Side-chain swaps in a minibinder against a bacterial decarboxylase

The target is bacterial 2-amino-3-carboxymuconate-6-semialdehyde decarboxylase.

Target sequence: MKVRIQLFISTMVVMMRSGRCLPPSSALFISTHVIRSRPERQVYQGHPWLLGSAWAFGVETATHALRLMGSGLFDRHPDLQLVLGHLGEGLPALIWRIDHRVENEPRGYPCSHSFQHYFSHNFHVTTSGNFRSSALQVALQELGIERIMFSTDFPFEEMQWASDWFDTLPLSENDKLKISRHNALNLFNLPH

Starting binder: MKLLSEKEAKELARQVFSQIPQLKDLNPDDFKIEAYEDEESGLYVIIVKDKDGEILFVIVFQIQ

Modelled complex:
Amino acid sequence: MKVRIQLFISTMVVMMRSGRCLPPSSALFISTHVIRSRPERQVYQGHPWLLGSAWAFGVETATHALRLMGSGLFDRHPDLQLVLGHLGEGLPALIWRIDHRVENEPRGYPCSHSFQHYFSHNFHVTTSGNFRSSALQVALQELGIERIMFSTDFPFEEMQWASDWFDTLPLSENDKLKISRHNALNLFNLPH
Amino acid sequence: MKLLSEKEAKELARQVFSQIPQLKDLNPDDFKIEAYEDEESGLYVIIVKDKDGEILFVIVFQIQ
């Protein structure tokens, strides 16, 4: 029996925290705060404004994504797709440099492919929490338009503000439709 | 990452499903479940599949 997939990237995150939803088929990256560590790391001491979503969560999430890529998970599950908010947690700007260093100093890197390969084949990113045109441009160049989806962290972010930003982007109407609708429908195998 | 046994994966899924309102009514025994543990970081991946092996959803979470 197959469960019909609906577009729930923002909804799955929200529904896991506050509501009800049927799980989608295919694959979904779910970042939750169900279980969290205490952020008492010495590097943040005296600067508590960095501990949360402003910085520390993004660094930790990007690090976890890199650990998954380097773990062999995507070699075992080559069609598995994970979704990162915040236009990829900085990885679009960093992934080439990471591979450059690992290629020069592998230190036992065990996987069949580069980090750039896994990032471009097993990940999609959303705009949630990062309505910055320059960050979007970097993600477009690194991942291509087919792997970028419009989303918000509702109710923590105002939907109108995010929509107004998106509408002003210097993209064709067709490209905007891909980001705002088609890419998610394709990922979740939903009717257009 | 360490692949957990089927028994361990289902027990983990049972605990996690009970803590997530959208999933609390799901019985892990109705699914094929694979789970991975990164003990050093406390990161876990639960891959929930139907009986045909198709992935239904994935839960990624951290315990510390």

No experiment stands behind the structures or binding outcomes described here; all are computed predictions.

Round 1. The starting binder is our first reference, and the swap is Q22->N, in a binder loop where the glutamine rests against target M16. The predicted outcome is no real change in binding. The binder settles into a somewhat different position, with the shorter asparagine just grazing target V13. The M16 contact seems dispensable, and the reference stays as it is.

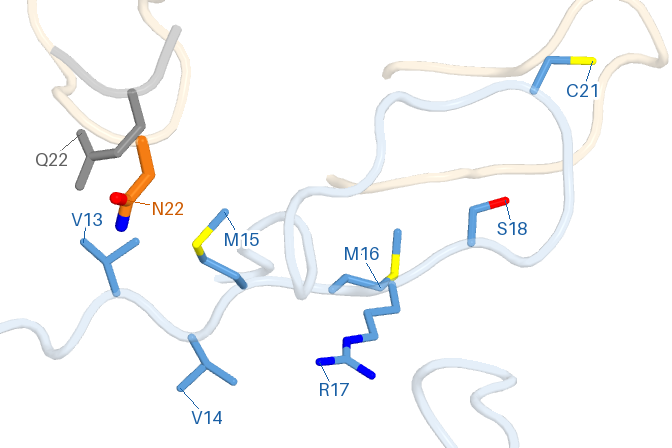
Q22->N beside target V13 through S18 and C21, with the old side chain gray, the new one orange and target residues blue. Each close-up shows one of several predicted models, with close polar atoms joined by dashes; only those that persist from model to model count as bonds in the text.

Round 2. L43->A trims a leucine on the binder's second strand that sits against the helical target residues H64 and L68. With this variant, binding is expected to fall sharply relative to the reference. The binder can no longer be placed reliably on the target. Alanine probably cannot reach the surface that leucine covers, leaving a gap in the nonpolar packing. We keep L43.

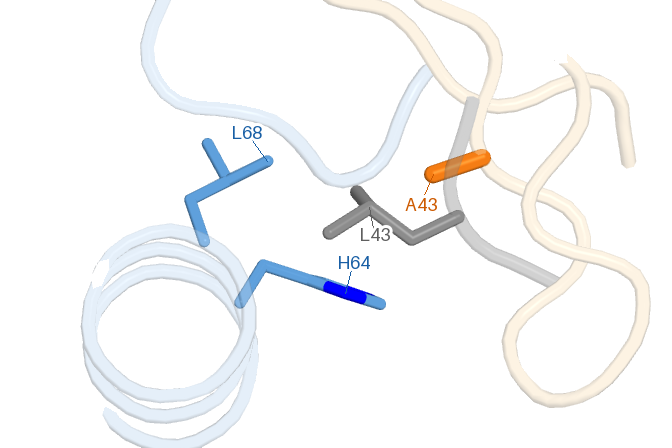
L43->A with target H64 and L68.

Round 3. V60->P changes a valine on the binder's third strand that only brushes target S31 and T32. Grafting it onto the reference greatly loosens the modelled grip, and no dependable bound arrangement emerges. Such light contacts hardly account for the loss. Proline lacks a backbone NH and fits poorly within strands, so I suspect it distorts the binder's sheet. The valine stays.

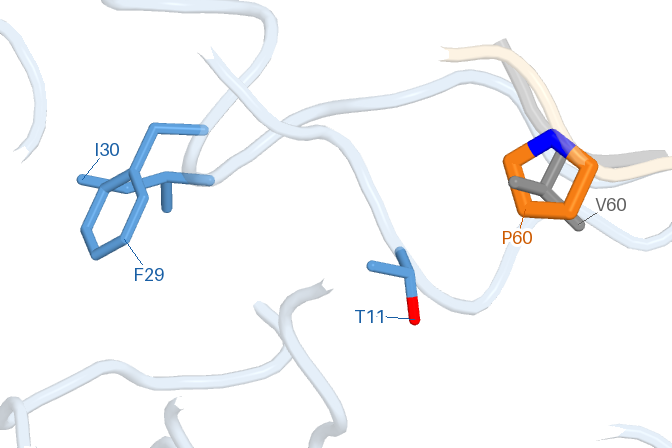
V60->P with target T11, F29 and I30.

Round 4. Q22->K puts a positive charge at the binder loop position that leans on target M16. For this binder, the swap is predicted to be neutral. The binder shifts, and the lysine finds no lasting partner on the target. With both asparagine and lysine tolerated, this side chain probably contributes little. The reference is unchanged.

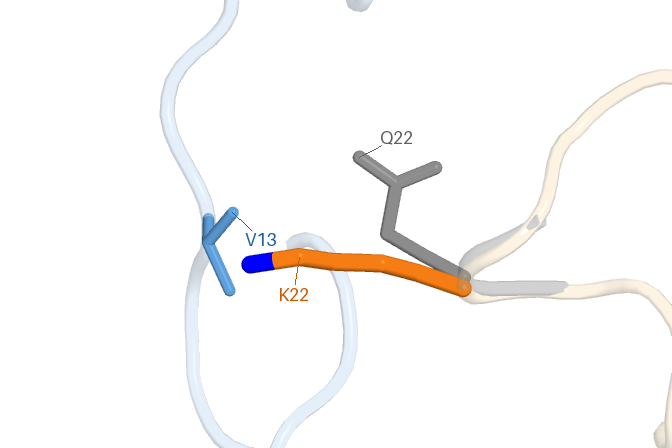
Q22->K near target V13, with the old binder superimposed on the new pose.

Round 5. S41->F and F61->W enlarge two binder residues: a loop serine lying against target R67, and a third-strand phenylalanine that grazes target T32. With the pair, computed binding deteriorates severely, leaving no trustworthy complex to inspect. Either larger ring might crowd the interface, but this round cannot assign the loss to one of them. Neither is carried forward.

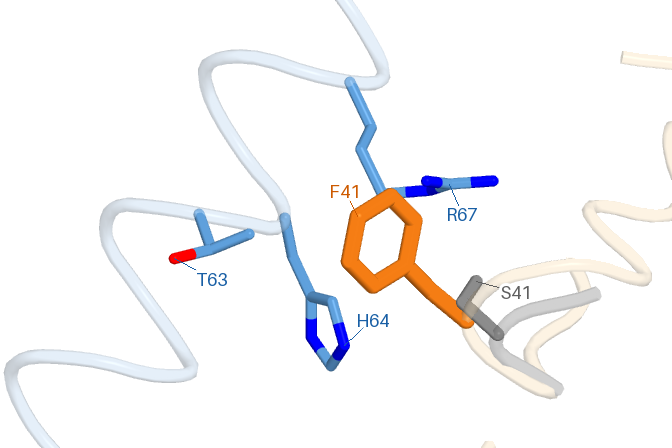
S41->F near target T63, H64 and R67, with the variant superimposed on the earlier design's pose.

Round 6. V60->G removes the binder side chain that lightly meets target S31 and T32. Modeling suggests that the binder loses much of its affinity, and its position on the target becomes uncertain. Glycine frees the backbone where proline constrains it, but both are poor strand formers. The likely common thread is that β-branched valine helps hold the third strand in shape, so we retain it.

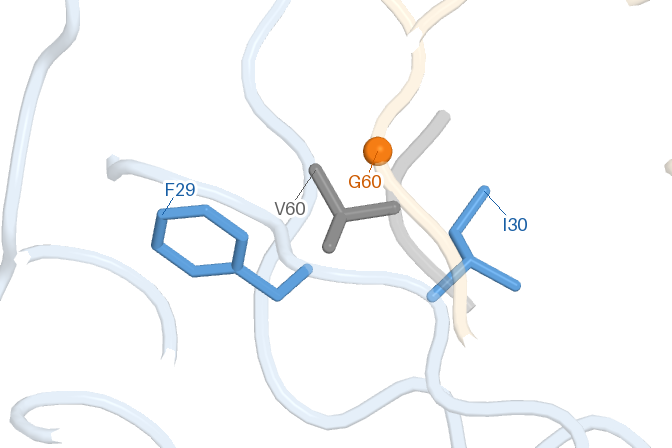
V60->G with target F29 and I30.

Round 7. S41->N changes only the binder loop serine that rests on target R67. The predicted outcome is a large loss of binding, with no well-defined placement of the binder. My reading is that this spot is sensitive to shape and polarity, and that a longer amide is hard to accommodate without suitable hydrogen-bond partners. The starting binder remains the reference.

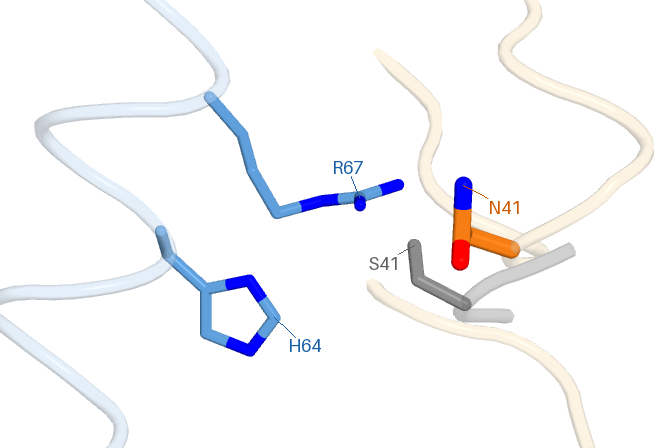
S41->N with target H64 and R67.

Round 8. E54->K reverses a charge in a binder loop, while I59->V shortens a side chain on the third strand. Neither original residue contacts the target consistently. With this variant, binding is expected to increase. K54 still has no regular partner, and V59 just skims target L7, I9 and I30. These contacts explain little; longer-range electrostatics or a better-seated strand could contribute, and neither swap can be credited alone. Both enter the new reference.

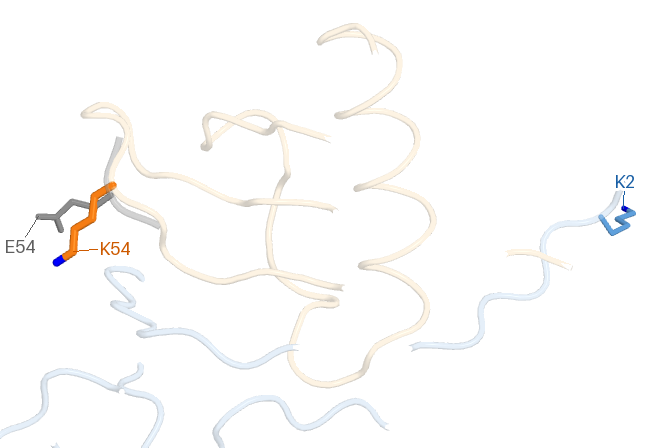
E54->K with target K2.

Round 9. V58->A cuts back a valine on the binder's third strand that lies against target L80. Grafting it onto the reference improves the predicted grip. In place of that side-chain contact, A58 makes a main-chain hydrogen bond to the backbone of L28, on a target strand. The smaller side chain plausibly lets the two strands come close enough to pair. A58 is carried forward.

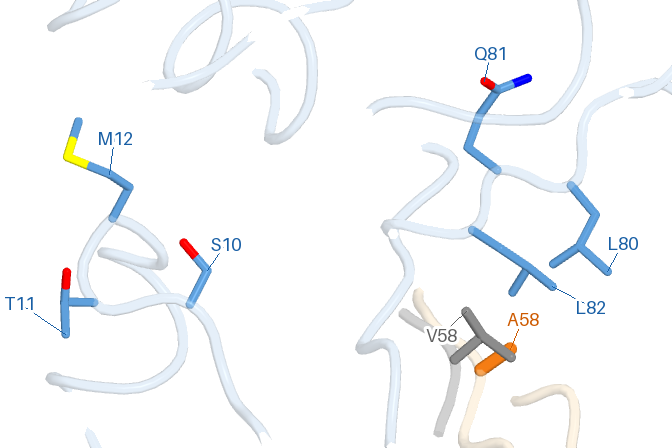
V58->A with target S10, T11, M12, L80, Q81 and L82.

Round 10. S41->V replaces the binder serine beside target R67 with a small, branched hydrophobe. For this binder, the swap is predicted to help binding. V41 still rests on R67, and new packing appears between binder V45 and target L68, binder F61 and target L7, and binder Q62 and target H64. Binder E40, meanwhile, gives up its salt bridge to target R67. Valine probably suits the arginine's aliphatic stem, having neither asparagine's polarity nor phenylalanine's bulk. This variant becomes the reference.

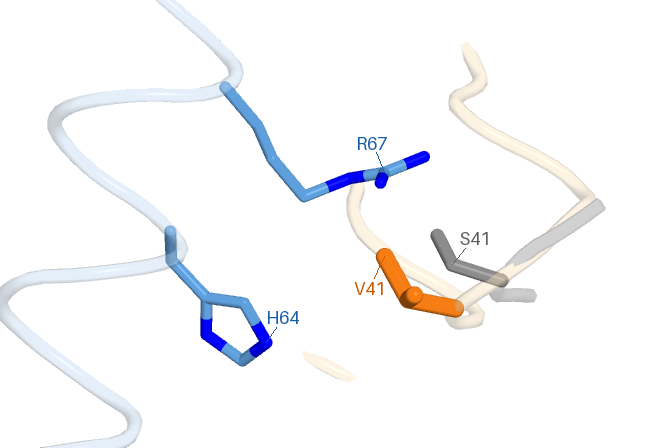
S41->V with target H64 and R67.

Round 11. G42->N adds a side chain at the start of the binder's second strand, where glycine has no persistent target contact. Modeling suggests that the binder retains its affinity. N42 does not engage the target either. Binder F61 moves from target L7 to I5, and binder Q62 loses its packing against target H64, apparently at little net cost. The reference keeps its glycine.

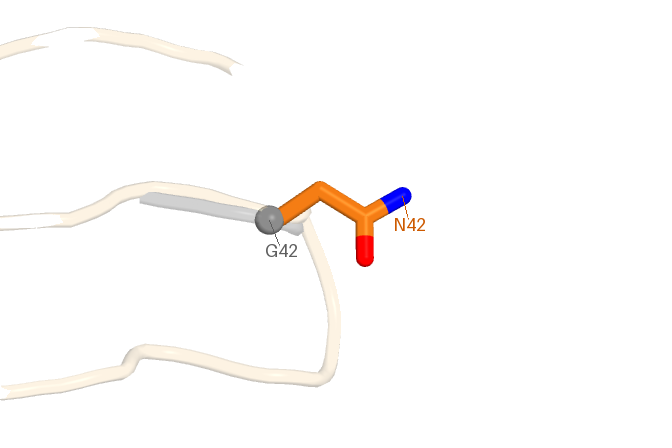
G42->N, with no target residue near enough to be shown.

Round 12. E34->H and I55->N alter a first-strand binder glutamate that hydrogen-bonds to target H77 and a binder loop isoleucine that sits on target L80. The computed outcome is essentially unchanged binding. H34 now lies against target H77, while N55 only brushes target D79 and L80. Binder I47 picks up packing with target L80, and binder K49 hydrogen-bonds to target H77, so neighbors may make up for what is lost. Neither swap is kept.

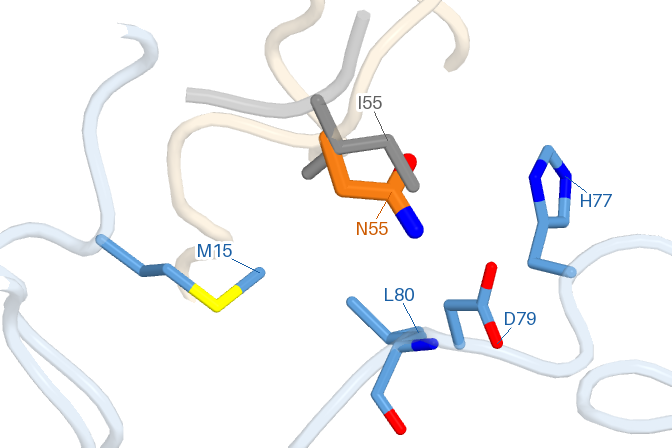
I55->N with target M15, H77, D79 and L80.

Round 13. E34->V removes the binder glutamate that hydrogen-bonds to target H77, and V48->A shrinks a second-strand residue with no regular target contact. With both in place, binding is expected to rise above that of the reference. V34 scarcely reaches H77, while binder I47 gains packing against target L80. The hydrogen bond therefore looks expendable, and the sheet may sit better against this target loop, though we cannot tell which swap is responsible. Both pass into the reference.

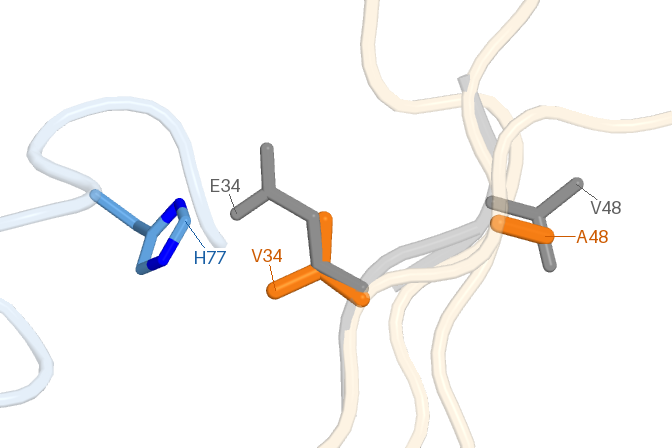
E34->V and V48->A with target H77.

Round 14. S18->P puts proline into the binder's first helix, at a serine that makes no sustained contact with the target. Grafting it onto the reference leaves the modelled grip about the same. P18 also stays off the target, although the binder shifts and its I63 comes to rest on target I5. Proline often disrupts helices, but any distortion here seems to matter little. We keep S18.

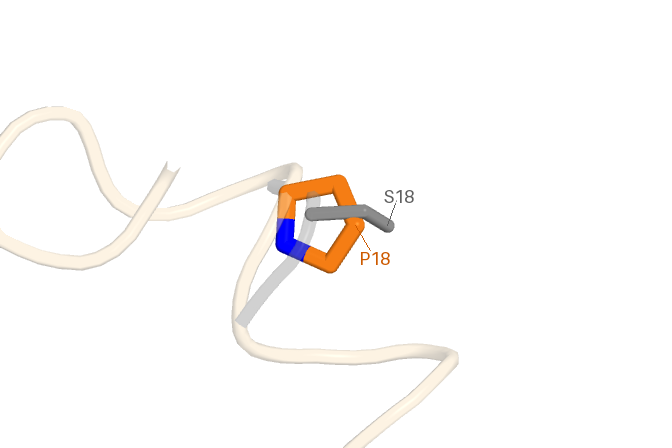
S18->P, with no target residue close enough to appear.

Round 15. Y44->V and F57->M replace two binder aromatics: a second-strand tyrosine with no stable target contact, and a third-strand phenylalanine that skims target P24, A27 and L28. With the pair, predicted binding holds steady. V44 remains unengaged, M57 grazes only target L28, and binder I20 gains contact with target I30. Neither ring appears essential to the interface, and the reference stands.

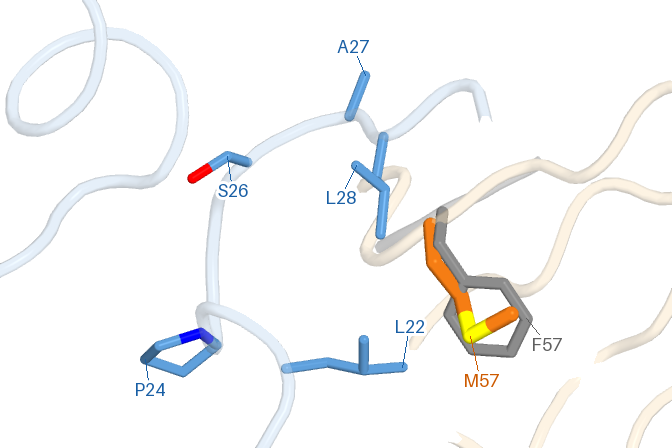
F57->M with target L22, P24, S26, A27 and L28.

The best design overall is the one from round 13. It carries E34->V, S41->V, V48->A, E54->K, V58->A and I59->V, and it is predicted to bind far better than the starting binder, with a confidently modelled interface.

Final binder: MKLLSEKEAKELARQVFSQIPQLKDLNPDDFKIVAYEDEEVGLYVIIAKDKDGKILFAVVFQIQ

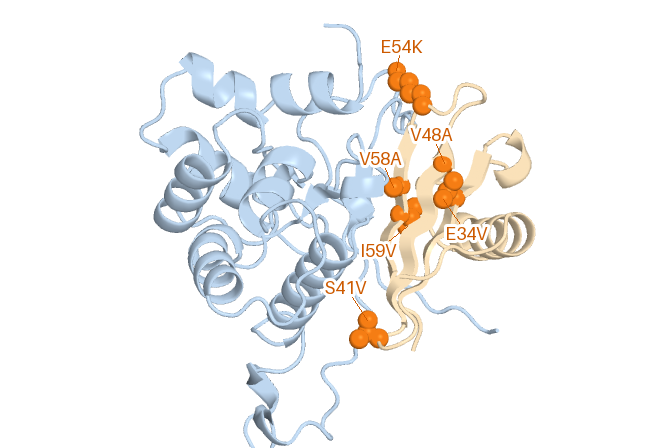
The whole final complex, with the target pale blue, the binder pale orange and the side chains that differ from the start as orange spheres.

The predictions favor a binder that lays a largely nonpolar sheet against the target's helical surface. Binder L43 covers target H64 and L68 and appears to need more bulk than alanine offers. Binder V60 meets target L68 and L82 in the final complex, and a strand-forming hydrophobe is favored there. At target R67, binder D38 supplies a salt bridge, while compact, nonpolar valine does best of the residues tried at binder position 41. At binder position 58, alanine is preferred to valine, although its backbone hydrogen bond is not among the final contacts.

Around this center, binder Y36, V45, I47 and I55 cover target L73, H77, D79 and L80, with Y36 hydrogen-bonding to H77. Binder Q15, V16, Q19, I20, F61 and I63 gather the target's N-terminal V3, I5, L7 and I9. Most of these binder positions are untested, so their preferences are only inferred from the structure. Binder positions 18, 22, 42, 44 and 57 tolerate the swaps tried without predicted benefit. What the predictions advise against in the binder is alanine at 43, proline or glycine at 60, asparagine at 41, and the combination of phenylalanine at 41 with tryptophan at 61.